User: The target is the UL30 family ribosomal protein from a Micrarchaeota archaeon.

Target sequence: MLIAIIRVRGSIGVTHKVAETMKQLHLTRKNHCVVIEETETLKGMLQKVKDYVTWGELTEETNKKISAKGKQPYRLNPPKGGFKGSIKQPYPKGALGNRKEKINDLVNRML

Starting minibinder: SDKEYIFLTVAFFYDKMDEAYYAKPKSVEELKKAYEKIFKLAEKMIEEKFREEIMKTLREAAEEDIEKWKANHQ

Predicted starting complex, target first:
């Protein structure tokens, strides 16, 4: 199962542990996106960075579209219509955290 | 630690570069000028021991940014 992870927030308040995990995920810049196979290791890493990223299950259709942007990490545009919530709160009230299959809508608005 | 310094310093300047990238520069030259201002500041602020490594990282990121900016504005 492929997971798309998008960096939503910059480095304000970032600890060294969060910064190191972001580097390991290749999510060092805002609006960067990576596509990674889901593992227990990834779930643990996502919990460490959950206040800075949003993620969810990527469909094959959306993966084909984003892959056209070249190699990972993908540098996406700011989303058309915005993130539809605070970048400091978790989905659905805000932009952060696990948004499940709704990640595909977000990726398409950022292509 | 040395590792902490490098990670946090790169992250700080990446934020500055992202601000410039998304500030709707009107041309590649305008974006390059903004990055050069950031690099001048970085060279003054970064400890000498780490300056070469961090500056190389920032300049490589800027080259990638310029290429992506061109692709989006052609």
């Amino acid at each position: 199962m492929l997971i798309a992870i998008i960096r939503v927030r910059g480095s304000i308040g970032v600890t060294h542990k969060v910064a190191e995990t972001m580097k390991q995920l290749h999510l060092t810049r805002k609006n960067h996106c990576v596509v990674i196979e889901e593992t227990e290791t990834l779930k643990g890493m996502l919990q460490k960075v959950k206040d800075y990223v949003t993620w969810g299950e990527l469909t094959e259709e959306t993966n084909k579209k984003i892959s056209a942007k070249g190699k990972q990490p993908y540098r996406l545009n700011p989303p058309k219509g915005g993130f539809k919530g605070s970048i400091k709160q978790p989905y659905p009230k805000g932009a952060l955290g696990n948004r499940k299959e709704k990640i595909n809508d977000l990726v398409n608005r950022m292509l | 630690s040395d590792k902490e310094y490098i990670f946090l310093t790169v992250a700080f300047f990446y934020d500055k570069m992202d601000e410039a990238y998304y500030a709707k520069p009107k041309s590649v030259e305008e974006l390059k000028k903004a990055y050069e201002k950031i690099f001048k500041l970085a060279e003054k602020m970064i400890e000498e021991k780490f300056r070469e490594e961090i500056m190389k990282t920032l300049r490589e990121a800027a080259e990638e940014d310029i290429e992506k900016w061109k692709a989006n504005h052609q």

Expert: All structures and binding effects discussed here come from computation, not measurement.

User: The first round mutates the binder's D to G at position 15. D15, in helix 1, rests against target G10 and S11 and hydrogen bonds to S11, backbone included. Does this undermine predicted binding?

Expert: Yes, it does, so the starting design remains the reference. No reliable bound arrangement emerges. Glycine removes the carboxylate that probably anchors this target loop, and it may also loosen the helix.

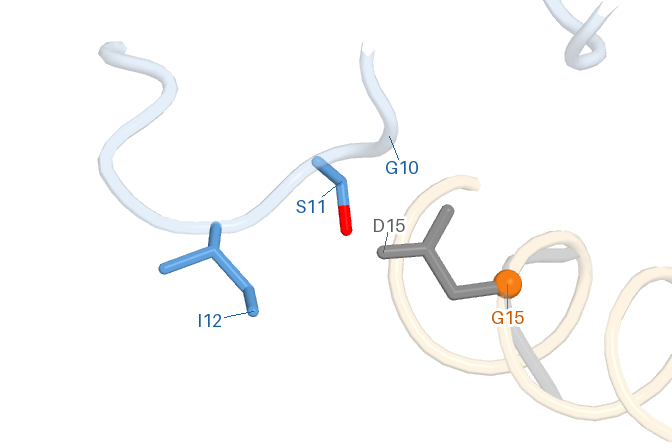
D to G at position 15, overlaid on the earlier pose near target G10, S11 and I12, with the old side chain gray, the new residue orange and the target blue. Throughout, dashed lines are the polar contacts of just the one model drawn; some don't hold up in repeat predictions, and the text doesn't count them.

User: Next is K to E at position 68, in helix 3. K68 lies against target R75 and hydrogen bonds to the backbone of P73. Is binding diminished?

Expert: No, it is predicted to be enhanced, and this becomes the reference. E68 gives up the P73 bond but stays against R75 and forms a salt bridge with it. Replacing like charges with opposite ones likely explains the gain.

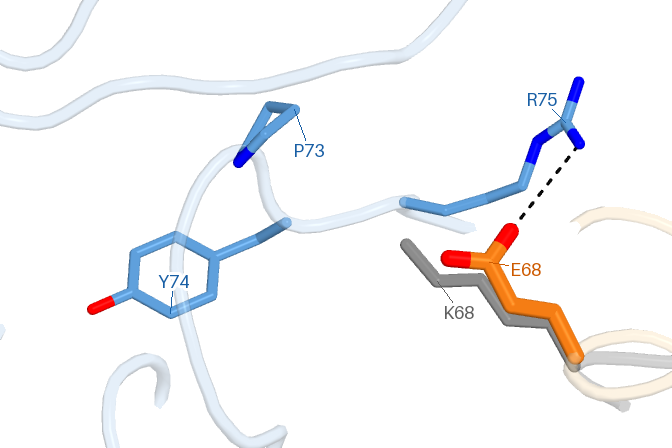
K to E at position 68, beside target P73, Y74 and R75.

User: In helix 1, Y14 sits against target T28 and R29. Is Y to L at position 14 worth pursuing?

Expert: No, it is predicted to bind far worse, with no dependable placement on the target. Leucine probably cannot replace the broad ring lying along those side chains.

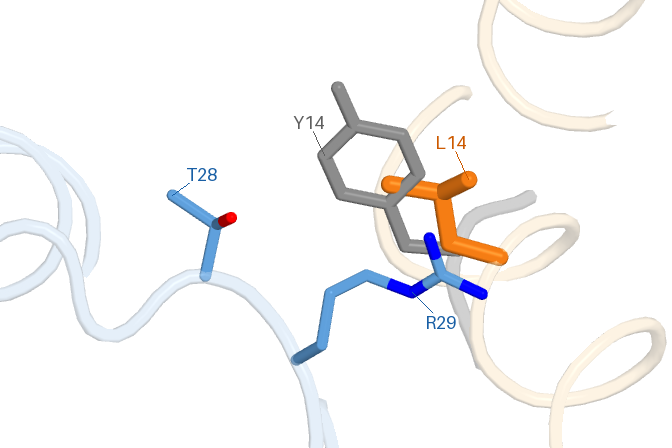
Y to L at position 14, beside target T28 and R29.

User: Would D to K at position 15, changing the residue that holds target G10 and S11, outcompete the reference?

Expert: No, it would be expected to lose by a wide margin. Its position on the target is uncertain. Like glycine, lysine lacks aspartate's hydrogen bond acceptors, and it brings positive charge to an already basic surface.

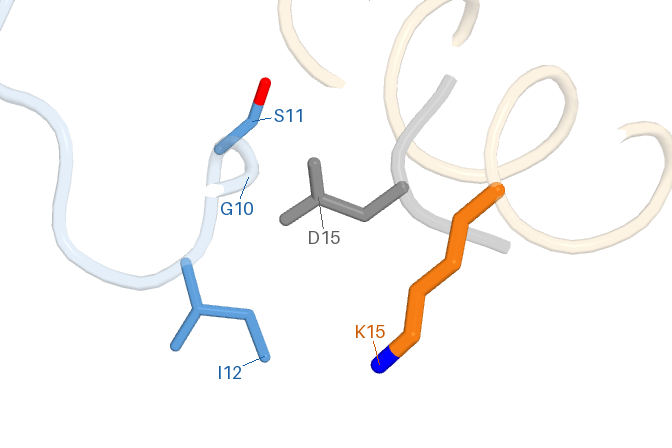
D to K at position 15, near target G10, S11 and I12.

User: L8, in helix 1, touches target V14. Does L to W at position 8 make a better binder?

Expert: No, a much worse one in the predictions, which find no convincing complex. The large ring system may not fit here.

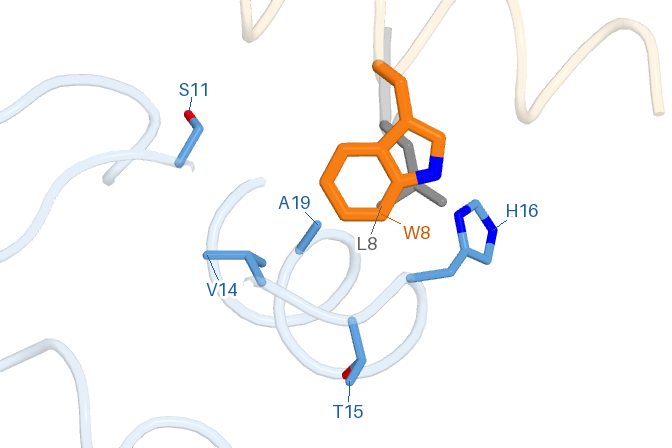
L to W at position 8, near target V14, H16 and A19.

User: A11, also in helix 1, only grazes target S11. Should A to L at position 11 bind worse than the reference?

Expert: No, it is expected to bind better and becomes the reference. L11 reaches target A19 and T28, and binder F7 settles against the same residues, leaving E20. Binder D15 loses a hydrogen bond to S11, but filling the space with a hydrophobic side chain apparently outweighs that.

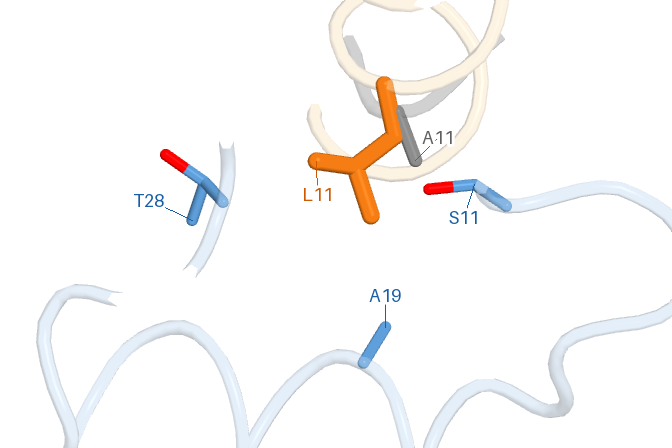
A to L at position 11, near target S11, A19 and T28.

User: I66, in helix 3, has no lasting contact with the target. Does I to V at position 66 undermine what the reference does well?

Expert: No, predicted binding keeps pace, and the reference stands. V66 also stays clear of the target. Binder Y22 picks up a hydrogen bond to the backbone of target K30, without evident benefit.

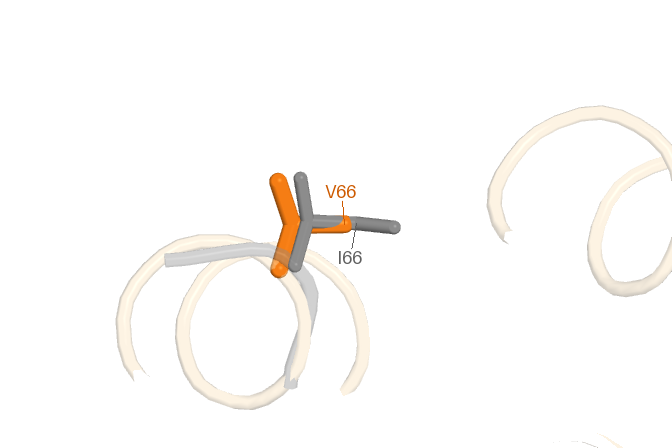
I to V at position 66, with no target residue close enough to draw.

User: L8 now rests against target H16. Is binding diminished by L to R at position 8?

Expert: Yes, modelled binding drops sharply. R8 finds no stable partner, and binder F7 loses target T28, although D15 regains its bond to S11. Together with the tryptophan result, this suggests the site prefers a moderately sized hydrophobic residue.

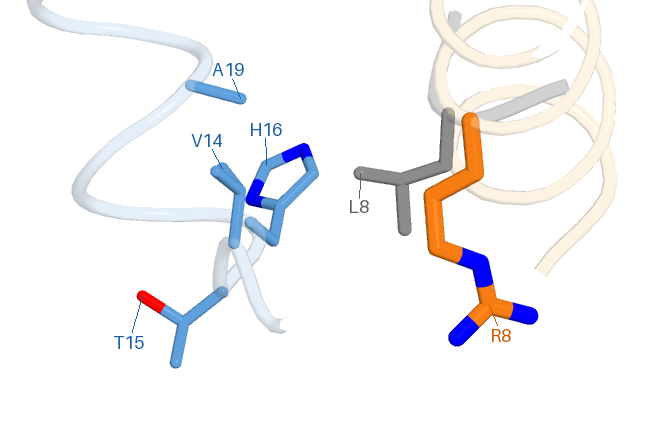
L to R at position 8, near target V14, H16 and A19.

User: Y22, in helix 1, contacts target N31 and P78 and hydrogen bonds to R75 and the L76 backbone. Is Y to E at position 22 worth pursuing?

Expert: No, it is predicted to bind far worse. E22 forms a salt bridge with target K30, hydrogen bonds to N31 and still touches P78, but the bonds to R75 and L76 disappear. A complementary charge apparently cannot replace tyrosine's ring and reach.

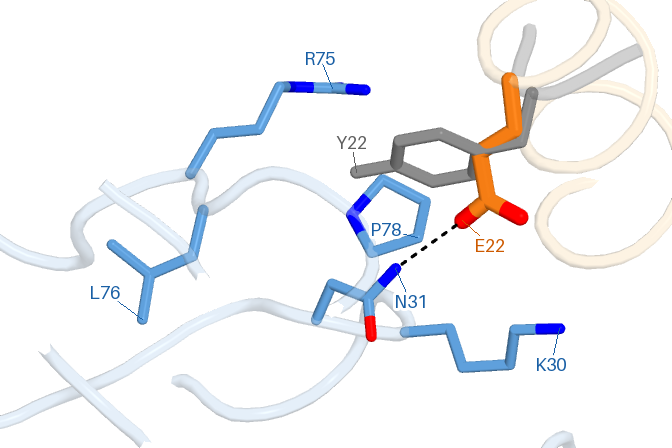
E in place of Y at position 22, among target K30, N31, R75, L76 and P78.

User: D65, in helix 3, forms salt bridges with target R29 and R75. Would D to K at position 65 outcompete the reference?

Expert: No, it would be expected to lose heavily, and no trustworthy pose appears. The mutation removes the acid pairing with these arginines and probably repels them as well.

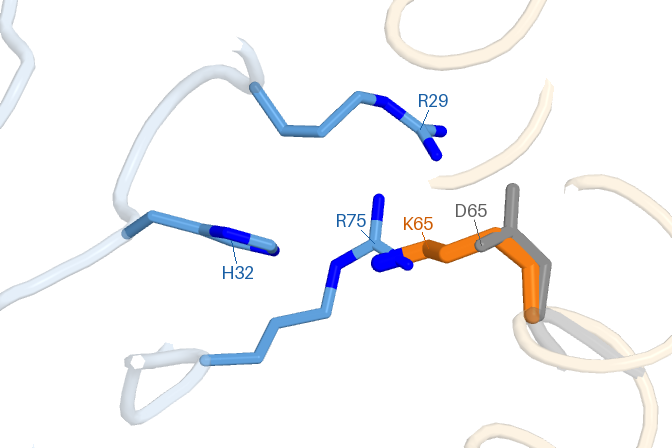
D to K at position 65, overlaid on the earlier pose near target R29, H32 and R75.

User: Y21, in helix 1, leans on target R75. Does Y to W at position 21 make a better binder?

Expert: Yes, the predictions say it does, making it the reference. W21 also lies against R75, and its larger aromatic face may suit the arginine's flat, charged group. Elsewhere, binder D15 regains its bond to S11, and Y22 trades its hydrogen bond to R75 for one to the K30 backbone, so the gain may not be purely local.

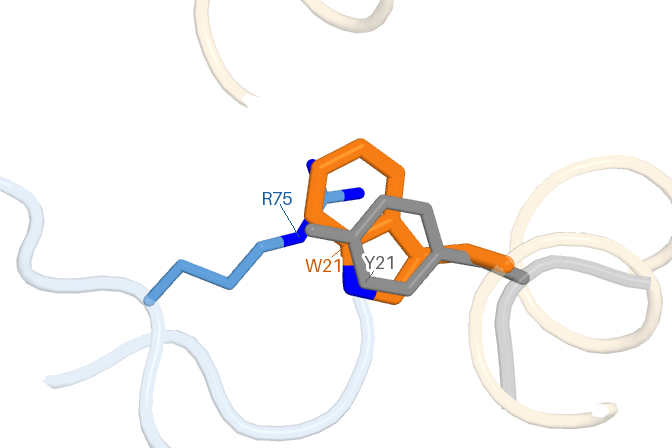
Y to W at position 21, beside target R75.

User: Y14 still contacts target T28 and R29. With L11 and W21 now present, should Y to L at position 14 bind worse than the reference?

Expert: Yes, far worse by prediction. This time there is a defined pose, in which L14 keeps R29 but loses T28. Binder F7 picks up target H16 and E20, while D18 no longer presses against K30. The repeated loss suggests that tyrosine's breadth matters.

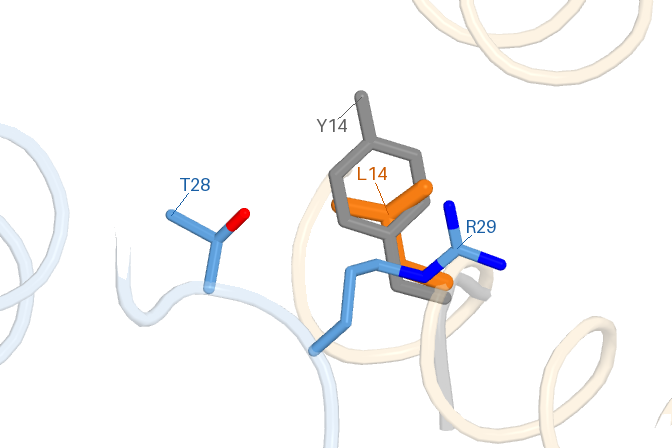
Y to L at position 14 in the updated binder, beside target T28 and R29.

User: D18, in helix 1, nestles against target R29 and K30, forms salt bridges with R29 and R75, and hydrogen bonds to the K30 backbone. Does D to L at position 18 undermine binding?

Expert: Yes, severely in the predictions, which cannot place the binder with confidence. Leucine is similar in shape to aspartate but makes none of those polar interactions, so the carboxylate is probably what counts.

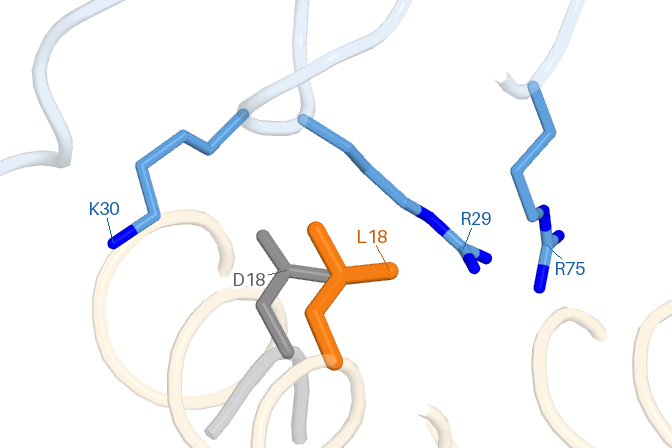
D to L at position 18, near target R29, K30 and R75.

User: L11 fits against target A19 and T28. Is binding diminished by L to V at position 11?

Expert: Yes, predicted binding is greatly diminished, and the pose becomes unreliable. Valine is hydrophobic too, but it is shorter and branches next to the backbone, which may cost both reach and helix stability.

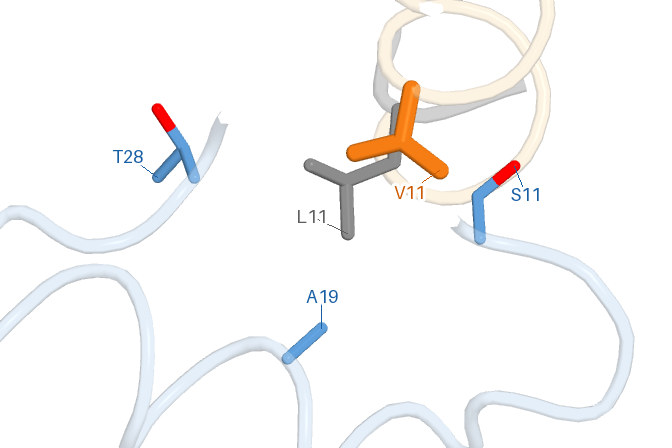
L to V at position 11, near target S11, A19 and T28.

User: Is L to T at position 11, at the same contact with target A19 and T28, worth pursuing?

Expert: No, it is computed to bind much worse. T11 merely brushes S11 and T28. Farther away, binder D18, Y22 and E68 each lose some of their hold on the target. Alanine, valine and threonine all trail leucine, which points to a need for its length.

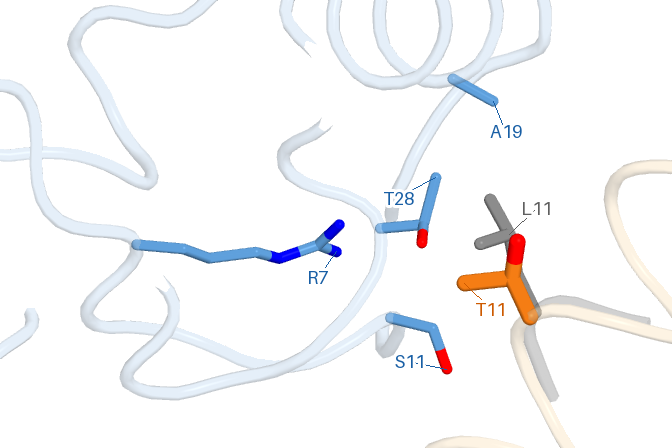
L to T at position 11, near target S11, A19 and T28.

User: N72, in helix 3, makes no persistent target contact. Would N to R at position 72 outcompete the reference?

Expert: Plausibly not; they look evenly matched in the predictions, so N72 stays. R72 hydrogen bonds to target N77 and the R75 backbone. Such bonds at the rim may gain little over bonds to water.

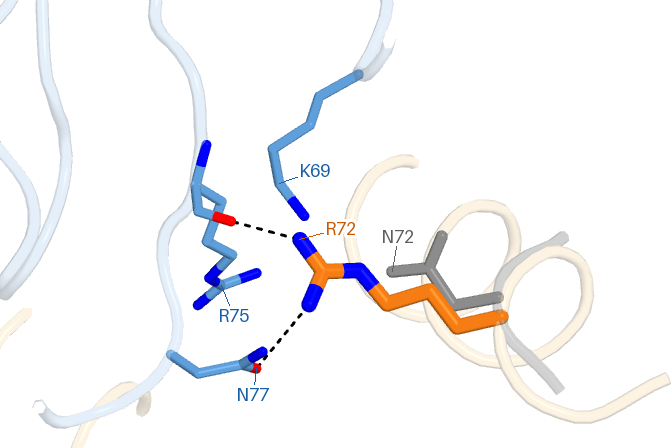
N to R at position 72, near target K69, R75 and N77.

User: Its neighbour A71 has no regular target contact either. Does A to K at position 71 make a better binder?

Expert: No, predicted binding is about the same, and the reference is unchanged. K71 does not engage the target, which probably explains why its charge is tolerated.

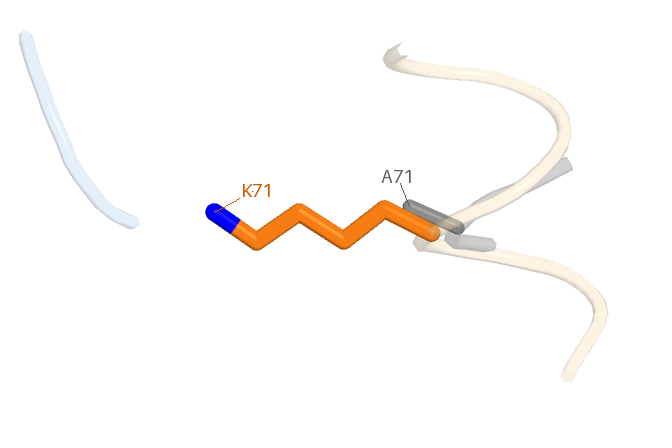
A to K at position 71, with no target residue close enough to draw.

User: Should D to W at position 65, replacing the acid paired with target R29 and R75, bind worse than the reference?

Expert: Yes, it is expected to bind far worse, with no settled pose. Tryptophan suits the contact with R75 from position 21, but here both it and lysine do poorly, suggesting that this site needs a small acid.

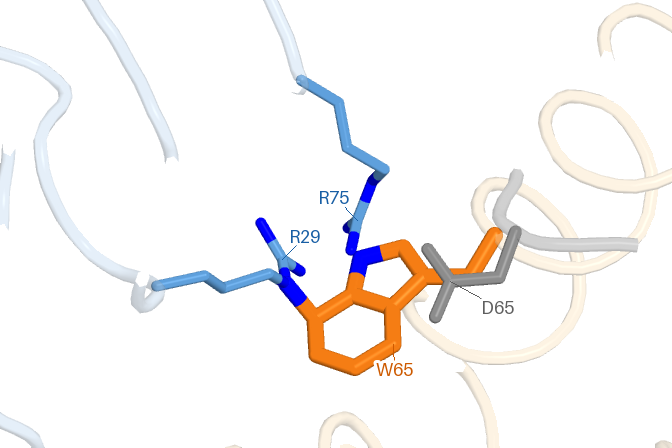
D to W at position 65, near target R29 and R75.

User: Binder V28, in helix 2, has no sustained contact with the target. Does V to A at position 28 undermine binding?

Expert: No, it keeps pace in the predictions, and the reference stays. A28 is also away from the target. Binder D18 loses its salt bridge with R75, an indirect change that the contacts do not explain.

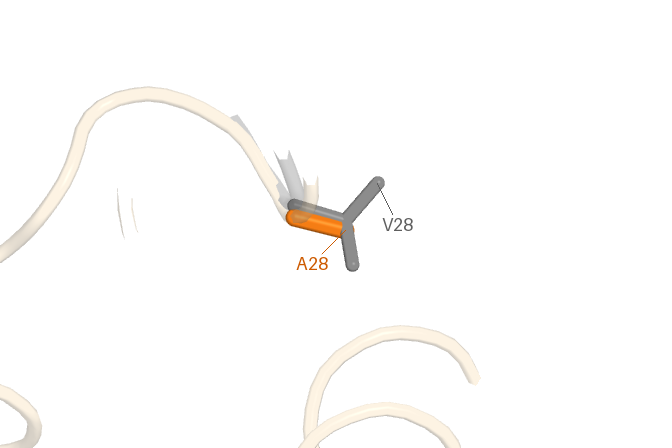
V to A at position 28, with no target residue close enough to draw.

User: Which design comes out best, and what does this target want from a binder?

Expert: The best carries A to L at position 11, Y to W at position 21 and K to E at position 68. It is predicted to bind far better than the starting design, with a confidently modelled interface.

Final sequence: SDKEYIFLTVLFFYDKMDEAWYAKPKSVEELKKAYEKIFKLAEKMIEEKFREEIMKTLREAAEEDIEEWKANHQ

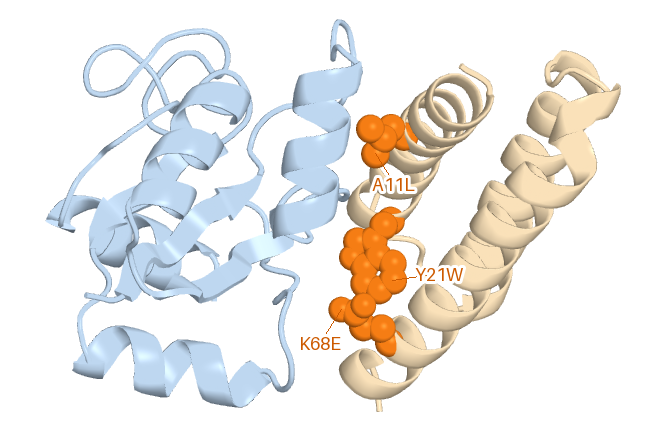
The final complex, with the target pale blue, the binder pale orange and the side chains that differ from the start as orange spheres.

The predictions favor acids facing target R29 and R75, supplied by binder D18, D65 and E68, plus D15 to hydrogen bond with target S11. They favor aromatic residues along helix 1: Y14 against target T28 and R29, W21 against R75, and Y22 reaching N31, P78 and the K30 and L76 backbone. Leucine suits position 11, where it joins F7 on target A19 and T28, and is also preferred at position 8.

They argue against removing or reversing those acidic charges, shortening position 11, putting tryptophan or arginine at 8, or trading the rings at 14 and 22 for leucine and glutamate, respectively. The mutations tried at binder positions 28, 66, 71 and 72 make little predicted difference, even when they add hydrogen bonds.